Designing a nanobody against a Nostoc STAS/SEC14 domain-containing protein

How does a binder cover a greasy surface that is ringed with charges? This site on a STAS/SEC14 domain-containing protein from Nostoc presents a helical stretch rich in leucine and isoleucine, bordered by lysine, arginine and glutamate. Burying the first kind of side chain is favourable, while burying the second costs energy unless it finds a partner.

Target sequence: MVNIIDNLEQSYCVIQIGEEVTEQDTQNYLARFTHLINHQERIGFAFQYLGGKPRKSKAGEKMEGEWLRVHKKELEKYCLGIAMVTSPSIESLLKRIILKGAGKRLFGCDCELFYSLDKAEEWFKTRSQSR

Starting nanobody: QVQLVESGGGLVQAGGSLRLSCTASGRTASLSAMAWFRQAPGKEREFLATVFLDTDDTYYMDSVKGRFTISRDKGKNTVYLQMDSLKPEDTAVYYCTAVNSDENLEFYWGQGTQVTVSS

The two are predicted to dock like this:
Amino acid sequence: MVNIIDNLEQSYCVIQIGEEVTEQDTQNYLARFTHLINHQERIGFAFQYLGGKPRKSKAGEKMEGEWLRVHKKELEKYCLGIAMVTSPSIESLLKRIILKGAGKRLFGCDCELFYSLDKAEEWFKTRSQSR
Amino acid sequence: QVQLVESGGGLVQAGGSLRLSCTASGRTASLSAMAWFRQAPGKEREFLATVFLDTDDTYYMDSVKGRFTISRDKGKNTVYLQMDSLKPEDTAVYYCTAVNSDENLEFYWGQGTQVTVSS
Repeated sequence: MVNIIDNLEQSYCVIQIGEEVTEQDTQNYLARFTHLINHQERIGFAFQYLGGKPRKSKAGEKMEGEWLRVHKKELEKYCLGIAMVTSPSIESLLKRIILKGAGKRLFGCDCELFYSLDKAEEWFKTRSQSR
Repeated sequence: QVQLVESGGGLVQAGGSLRLSCTASGRTASLSAMAWFRQAPGKEREFLATVFLDTDDTYYMDSVKGRFTISRDKGKNTVYLQMDSLKPEDTAVYYCTAVNSDENLEFYWGQGTQVTVSS
């Protein structure tokens, strides 16, 4: 299950990811990303993991990787940032360190990991302000 | 699709040193980082140190900074953990990890190697 909540007035959207992600779920949210990036507005993406690590097919994971390869330059130009919102775990600390240290090389735009959606929303608000 | 093998654990007296090794095999070209964790008896597994594979930059937790050194053999799929000034509190199973460069940041784990520090 993937649910998308648009907050375009605040320059971000929330992608809620449940325990299982189908190939169709992946196709649908990647199509939404492509649409939003083609608006050429600065927009942030928050990935909110609702049930811990989701189960995905290998085909779904391959689609995500290929999408990133094709659209990395567009993310560099138009993406306000990528937030990963998850629960604390033994892996999440290292993921945070990697996103801070290498996220821009991996995804084309600044990345951060948060333990609450409120913190991610604060981060986007700060980044979207031009003053 | 990545296999990790740790070695170098053993019994050592307090104040001594050990060097752990971890060799990665399989599809290693997509890895972004390799790291060391440990798990002491009755405690949760904890992160210790990482090296970024594209820049060789390192990061250490405060608990081991100054005593432990992570390094790797450039051009090889091997990382090391040099552990100096060992204390009985460092007794644990030490785990190597490797982290994929994809957006999922998938973790691969070794089986662990035991380090025992006697007083």

Numbering runs sequentially along each chain and follows no antibody scheme. All structures and outcomes here come from a computer model's assessment of the interface, not from measurement.

1. Problem: In the binder's CDR3, Leu105 rests on target Lys95, Ile98 and Leu99, and Phe107 on target Glu91, Leu94 and Lys95. Does Leu105→Phe + Phe107→Gln favour binding or disfavour it? Solution: It strongly disfavours predicted binding, and the mutant cannot be placed reliably. Crowding at 105 or loss of the ring at 107 could be responsible. The starting nanobody remains the working design.

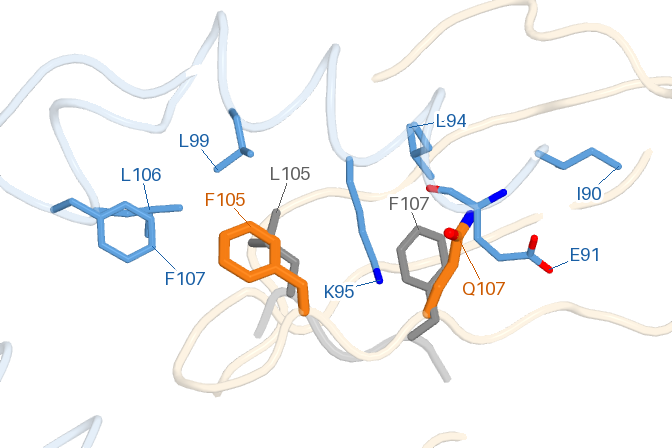
Leu105→Phe + Phe107→Gln near target Glu91, Leu94, Lys95 and Leu99, with old side chains gray, new ones orange and target residues blue. Dashes in these pictures mark polar contacts in a single prediction; the text follows the consensus of the predictions, so the two can differ.

2. Problem: In the binder's CDR2, Phe52 covers target Ile97, Ile98 and Gly101, and Tyr59 also meets Ile97. True or false: Phe52→Met + Tyr59→Leu strengthens binding. Solution: False; predicted binding gets far weaker, with no convincing complex. Removing both rings may leave Ile97 poorly covered, though neither swap can be blamed alone.

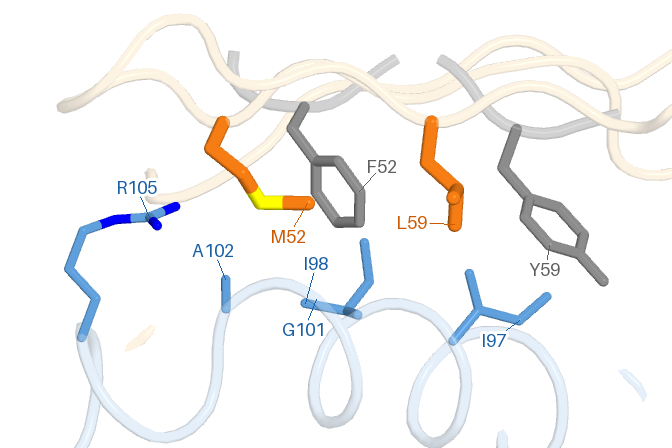
Phe52→Met + Tyr59→Leu beside target Ile97, Ile98 and Gly101.

3. Problem: Binder Asp54, in CDR2, forms a salt bridge with target Arg105, while binder Leu105 lies against target Lys95, Ile98 and Leu99. Is Asp54→Asn + Leu105→Tyr harmful or helpful? Solution: Very harmful, the model predicts, and no dependable arrangement emerges. The lost charge, the bulky ring or both may be the cause.

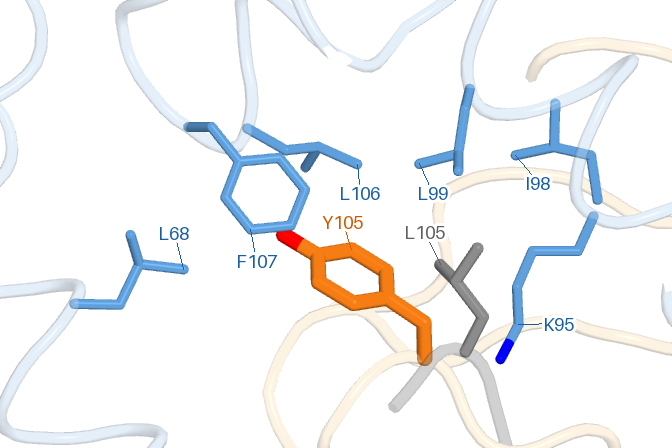
Leu105→Tyr among target Lys95, Ile98 and Leu99.

4. Problem: Does Leu105→Ile alone, at the same contact with target Lys95, Ile98 and Leu99, favour binding or disfavour it? Solution: It sharply disfavours computed binding and leaves the binder's placement uncertain. Isoleucine matches leucine in size but branches nearer the backbone, which suggests that exact shape matters here.

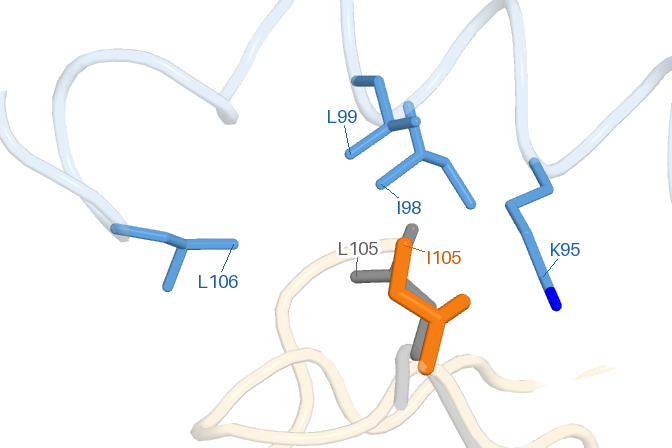
Leu105→Ile with target Lys95, Ile98, Leu99 and Leu106.

5. Problem: Binder Asn104, in CDR3, hydrogen-bonds to target Lys56. True or false: Asn104→Asp strengthens binding. Solution: True, predicted binding improves. Asp104 makes a salt bridge with Lys56, touches and hydrogen-bonds to target Tyr49, and forms a backbone hydrogen bond with target Lys95. Binder Ser32 also reaches target Leu106. The new pairings probably outweigh repulsion from nearby target Glu64. This mutant becomes the working design.

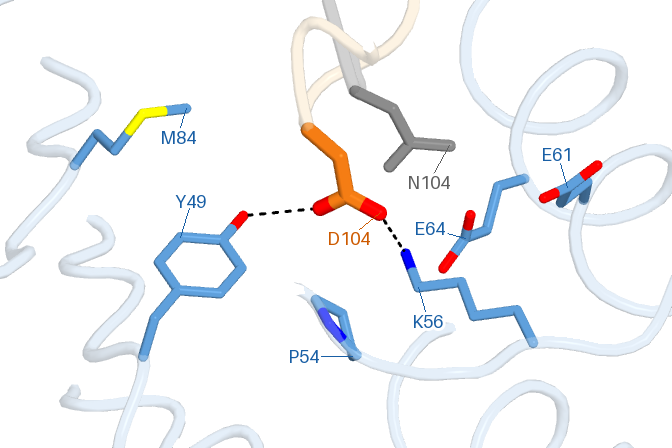
Asn104→Asp near target Tyr49, Lys56 and Glu64.

6. Problem: Binder Phe107 spans target Glu91, Leu94 and Lys95. Is Phe107→Pro harmful or helpful? Solution: Harmful, by prediction. Proline keeps only Glu91. Although some contacts appear elsewhere, binder Thr50, Phe52 and Met61 lose target Leu94, Ile97 and Leu93, respectively. The small, rigid residue seems to unsettle the fit along the helix, and Phe107 stays.

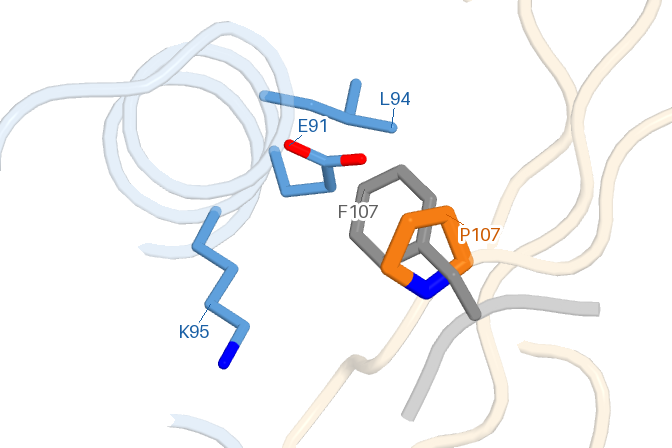
Phe107→Pro facing target Glu91, Leu94 and Lys95.

7. Problem: Binder Thr97, at the base of CDR3, only grazes target Leu94. Does Thr97→Arg favour binding or disfavour it? Solution: It heavily disfavours modelled binding, and no clear complex results. A long, charged side chain is probably hard to accommodate beside this nonpolar patch.

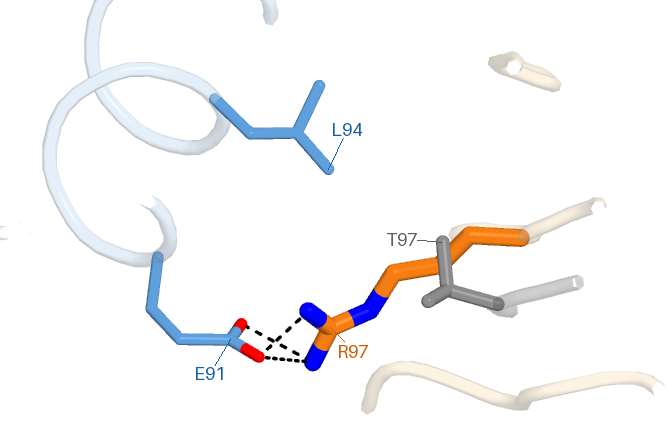
Thr97→Arg near target Glu91 and Leu94.

8. Problem: Binder Thr50, in CDR2, sits against target Leu94, and binder Asp102, in CDR3, just brushes the target's Phe107. True or false: Thr50→Gln + Asp102→Glu strengthens binding. Solution: False; binding is expected to be much weaker, and the mutant has no trustworthy placement. A longer polar group may crowd Leu94, but the two effects cannot be separated.

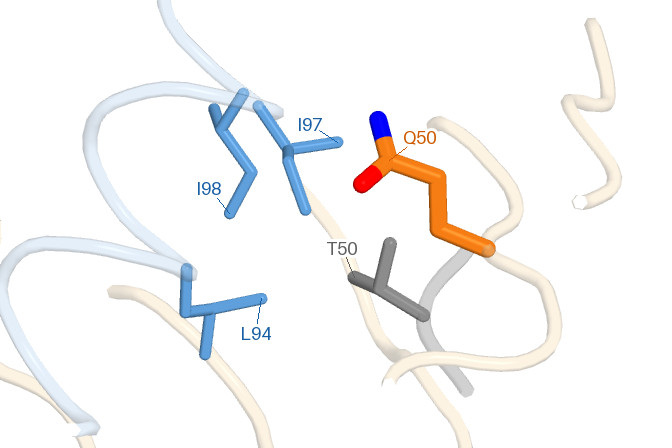
Thr50→Gln beside target Leu94, Ile97 and Ile98.

9. Problem: Binder Phe52 now touches target Ile97, Ile98, Gly101 and Ala102, and binder Tyr59 shares Ile97. Is Phe52→Tyr + Tyr59→Trp harmful or helpful? Solution: Very harmful, apparently, in a prediction that settles on no firm binding mode. Both residues remain aromatic, so the added hydroxyl or the larger ring may simply lack room.

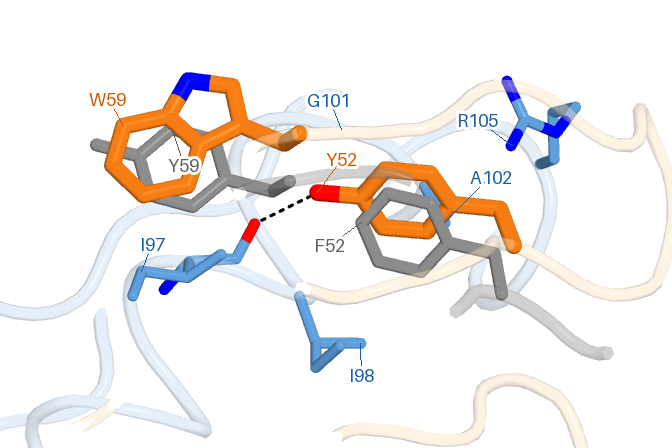
Phe52→Tyr + Tyr59→Trp with target Ile97, Ile98, Gly101 and Ala102.

10. Problem: Binder Glu103, in CDR3, hydrogen-bonds to target Tyr29, contacts the target's Phe47 and Phe107, and lies near target Glu64. Does Glu103→Thr favour binding or disfavour it? Solution: It favours predicted binding. Thr103 gives up the old contacts and hydrogen-bonds to Glu64, while binder Leu105 loses target Ile98. Turning repulsion between two acids into a hydrogen bond likely repays those losses. The swap joins Asp104 in the working design.

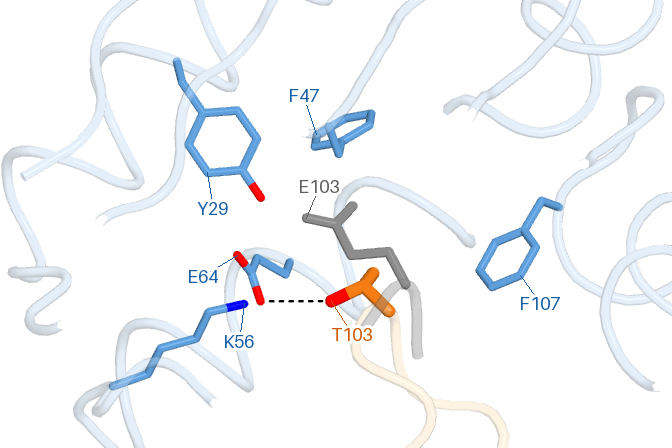
Glu103→Thr among target Tyr29, Phe47, Glu64 and Phe107.

11. Problem: Binder Phe52 still covers target Ile97, Ile98, Gly101 and Ala102. True or false: Phe52→Leu strengthens binding. Solution: False; computed binding is essentially unchanged. Leucine keeps Ile98 and Gly101. Binder Val99 and Leu105 gain target Leu94 and Ile98, while binder Ser32 and Thr55 lose target Leu106 and Arg105. These shifts seem to cancel, so a ring at 52 appears dispensable. The working design keeps Phe52.

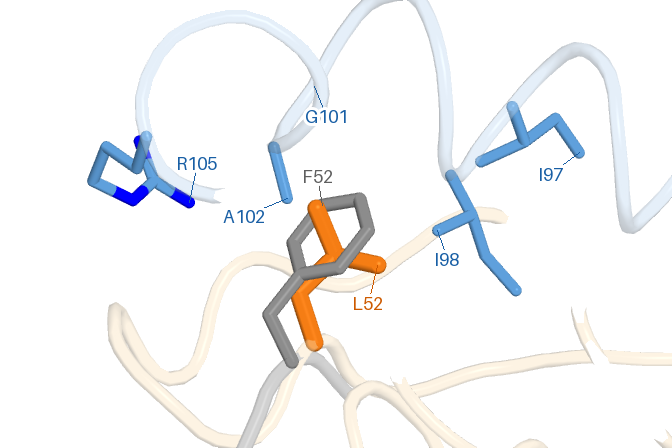
Phe52→Leu next to target Ile97, Ile98, Gly101 and Ala102.

12. Problem: Is Phe107→Tyr, which adds a hydroxyl to the binder ring lying on target Glu91, Leu94 and Lys95, harmful or helpful? Solution: Severely harmful to predicted binding, with no reliable structure to inspect. The hydroxyl may clash or be buried without a partner.

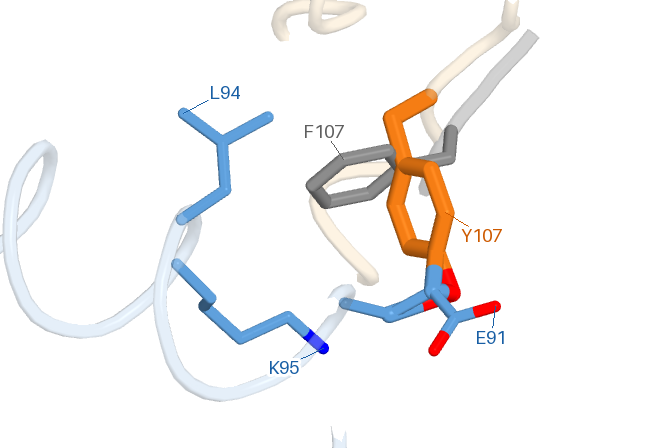
Phe107→Tyr beside target Glu91, Leu94 and Lys95.

13. Problem: Binder Thr55, in CDR2, leans on target Arg105. Does Thr55→Asp favour binding or disfavour it? Solution: It greatly disfavours modelled binding, and the complex becomes uncertain. An acid beside arginine looks attractive, so the contacts do not explain this. One possibility is that a second charge next to binder Asp54 disturbs the loop.

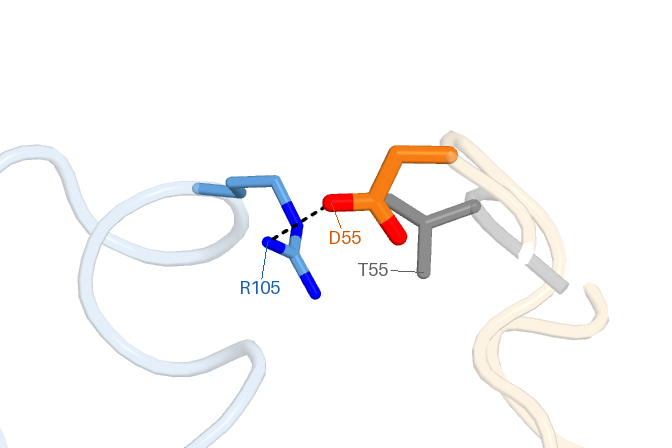
Thr55→Asp with target Arg105.

14. Problem: Binder Ser32, in CDR1, touches target Leu106, while binder Thr97 scarcely reaches target Leu94. True or false: Ser32→Val + Thr97→Val strengthens binding. Solution: True, predicted binding improves. Val32 meets both target Ile98 and Leu106, Val97 makes no consistent target contact, and binder Leu105 regains Ile98. Fuller nonpolar coverage is a plausible reason, though neither swap is tested alone. Both enter the working design.

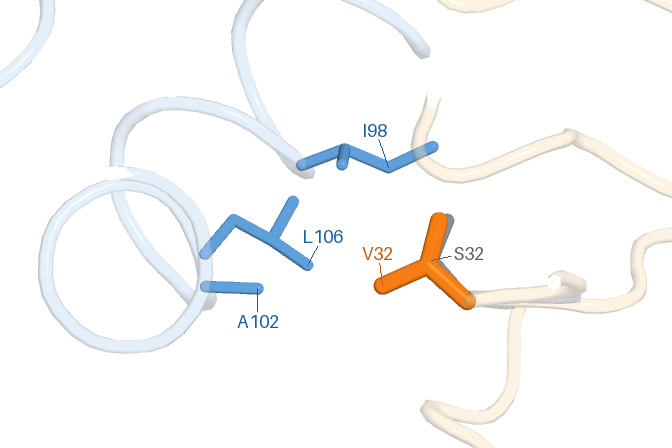
Ser32→Val near target Ile98, Ala102 and Leu106.

15. Problem: Binder Ala33, in CDR1, abuts target Ile98, and binder Phe107 rests on target Glu91, Leu94 and Lys95. Is Ala33→Tyr + Phe107→Trp harmful or helpful? Solution: Very harmful, according to the model. The nanobody sits differently, with Tyr33 on target Pro88, Leu93 and Tyr115, hydrogen-bonding to the last, and Trp107 on target Arg96, Ile97 and Lys100. One or both rings are probably too large for the original fit, and neither is kept.

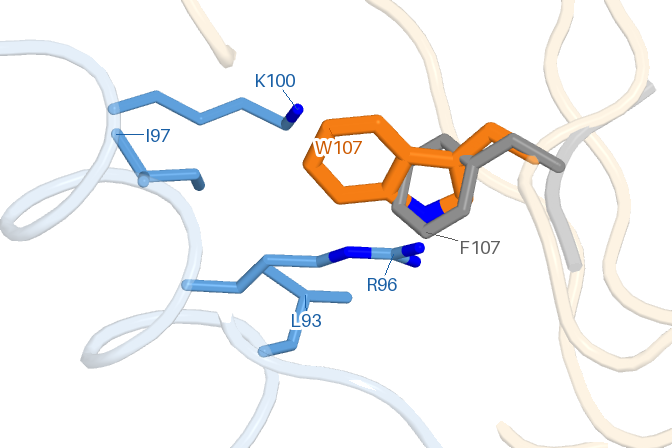
Phe107→Trp near target Leu93, Arg96, Ile97 and Lys100, with the old binder overlaid on the new pose.

The best design is mutant 14, carrying Ser32→Val + Thr97→Val + Glu103→Thr + Asn104→Asp. Its interface is modelled confidently, and it is predicted to bind far better than the start.

Final sequence: QVQLVESGGGLVQAGGSLRLSCTASGRTASLVAMAWFRQAPGKEREFLATVFLDTDDTYYMDSVKGRFTISRDKGKNTVYLQMDSLKPEDTAVYYCVAVNSDTDLEFYWGQGTQVTVSS

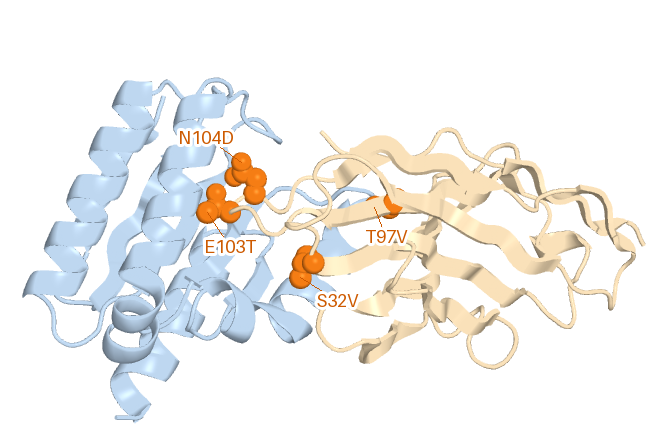
The whole final complex, with the target pale blue, the binder pale orange and side chains that differ from the start as orange spheres.

The predictions favour a closely fitted nonpolar centre. Binder Leu105 and Phe107 cover the helix around target Leu94, Lys95 and Ile98, and every mutant altering either fares worse. Binder Ala33, Thr50 and Tyr59 and framework Phe37 and Phe47 extend this surface, though none is tested singly. Position 52 accepts phenylalanine or leucine, and valines at 32 and 97 are favoured as a pair.

At the rim, the predictions favour an acid at binder 104 for target Lys56 and a small, neutral hydrogen-bond donor at 103 for target Glu64. Binder Asp54 and Glu106 retain salt bridges with target Arg105 and Lys53. The models argue against aspartate at 55, arginine at 97, bulkier rings in the centre, and even conservative swaps at 105 and 107.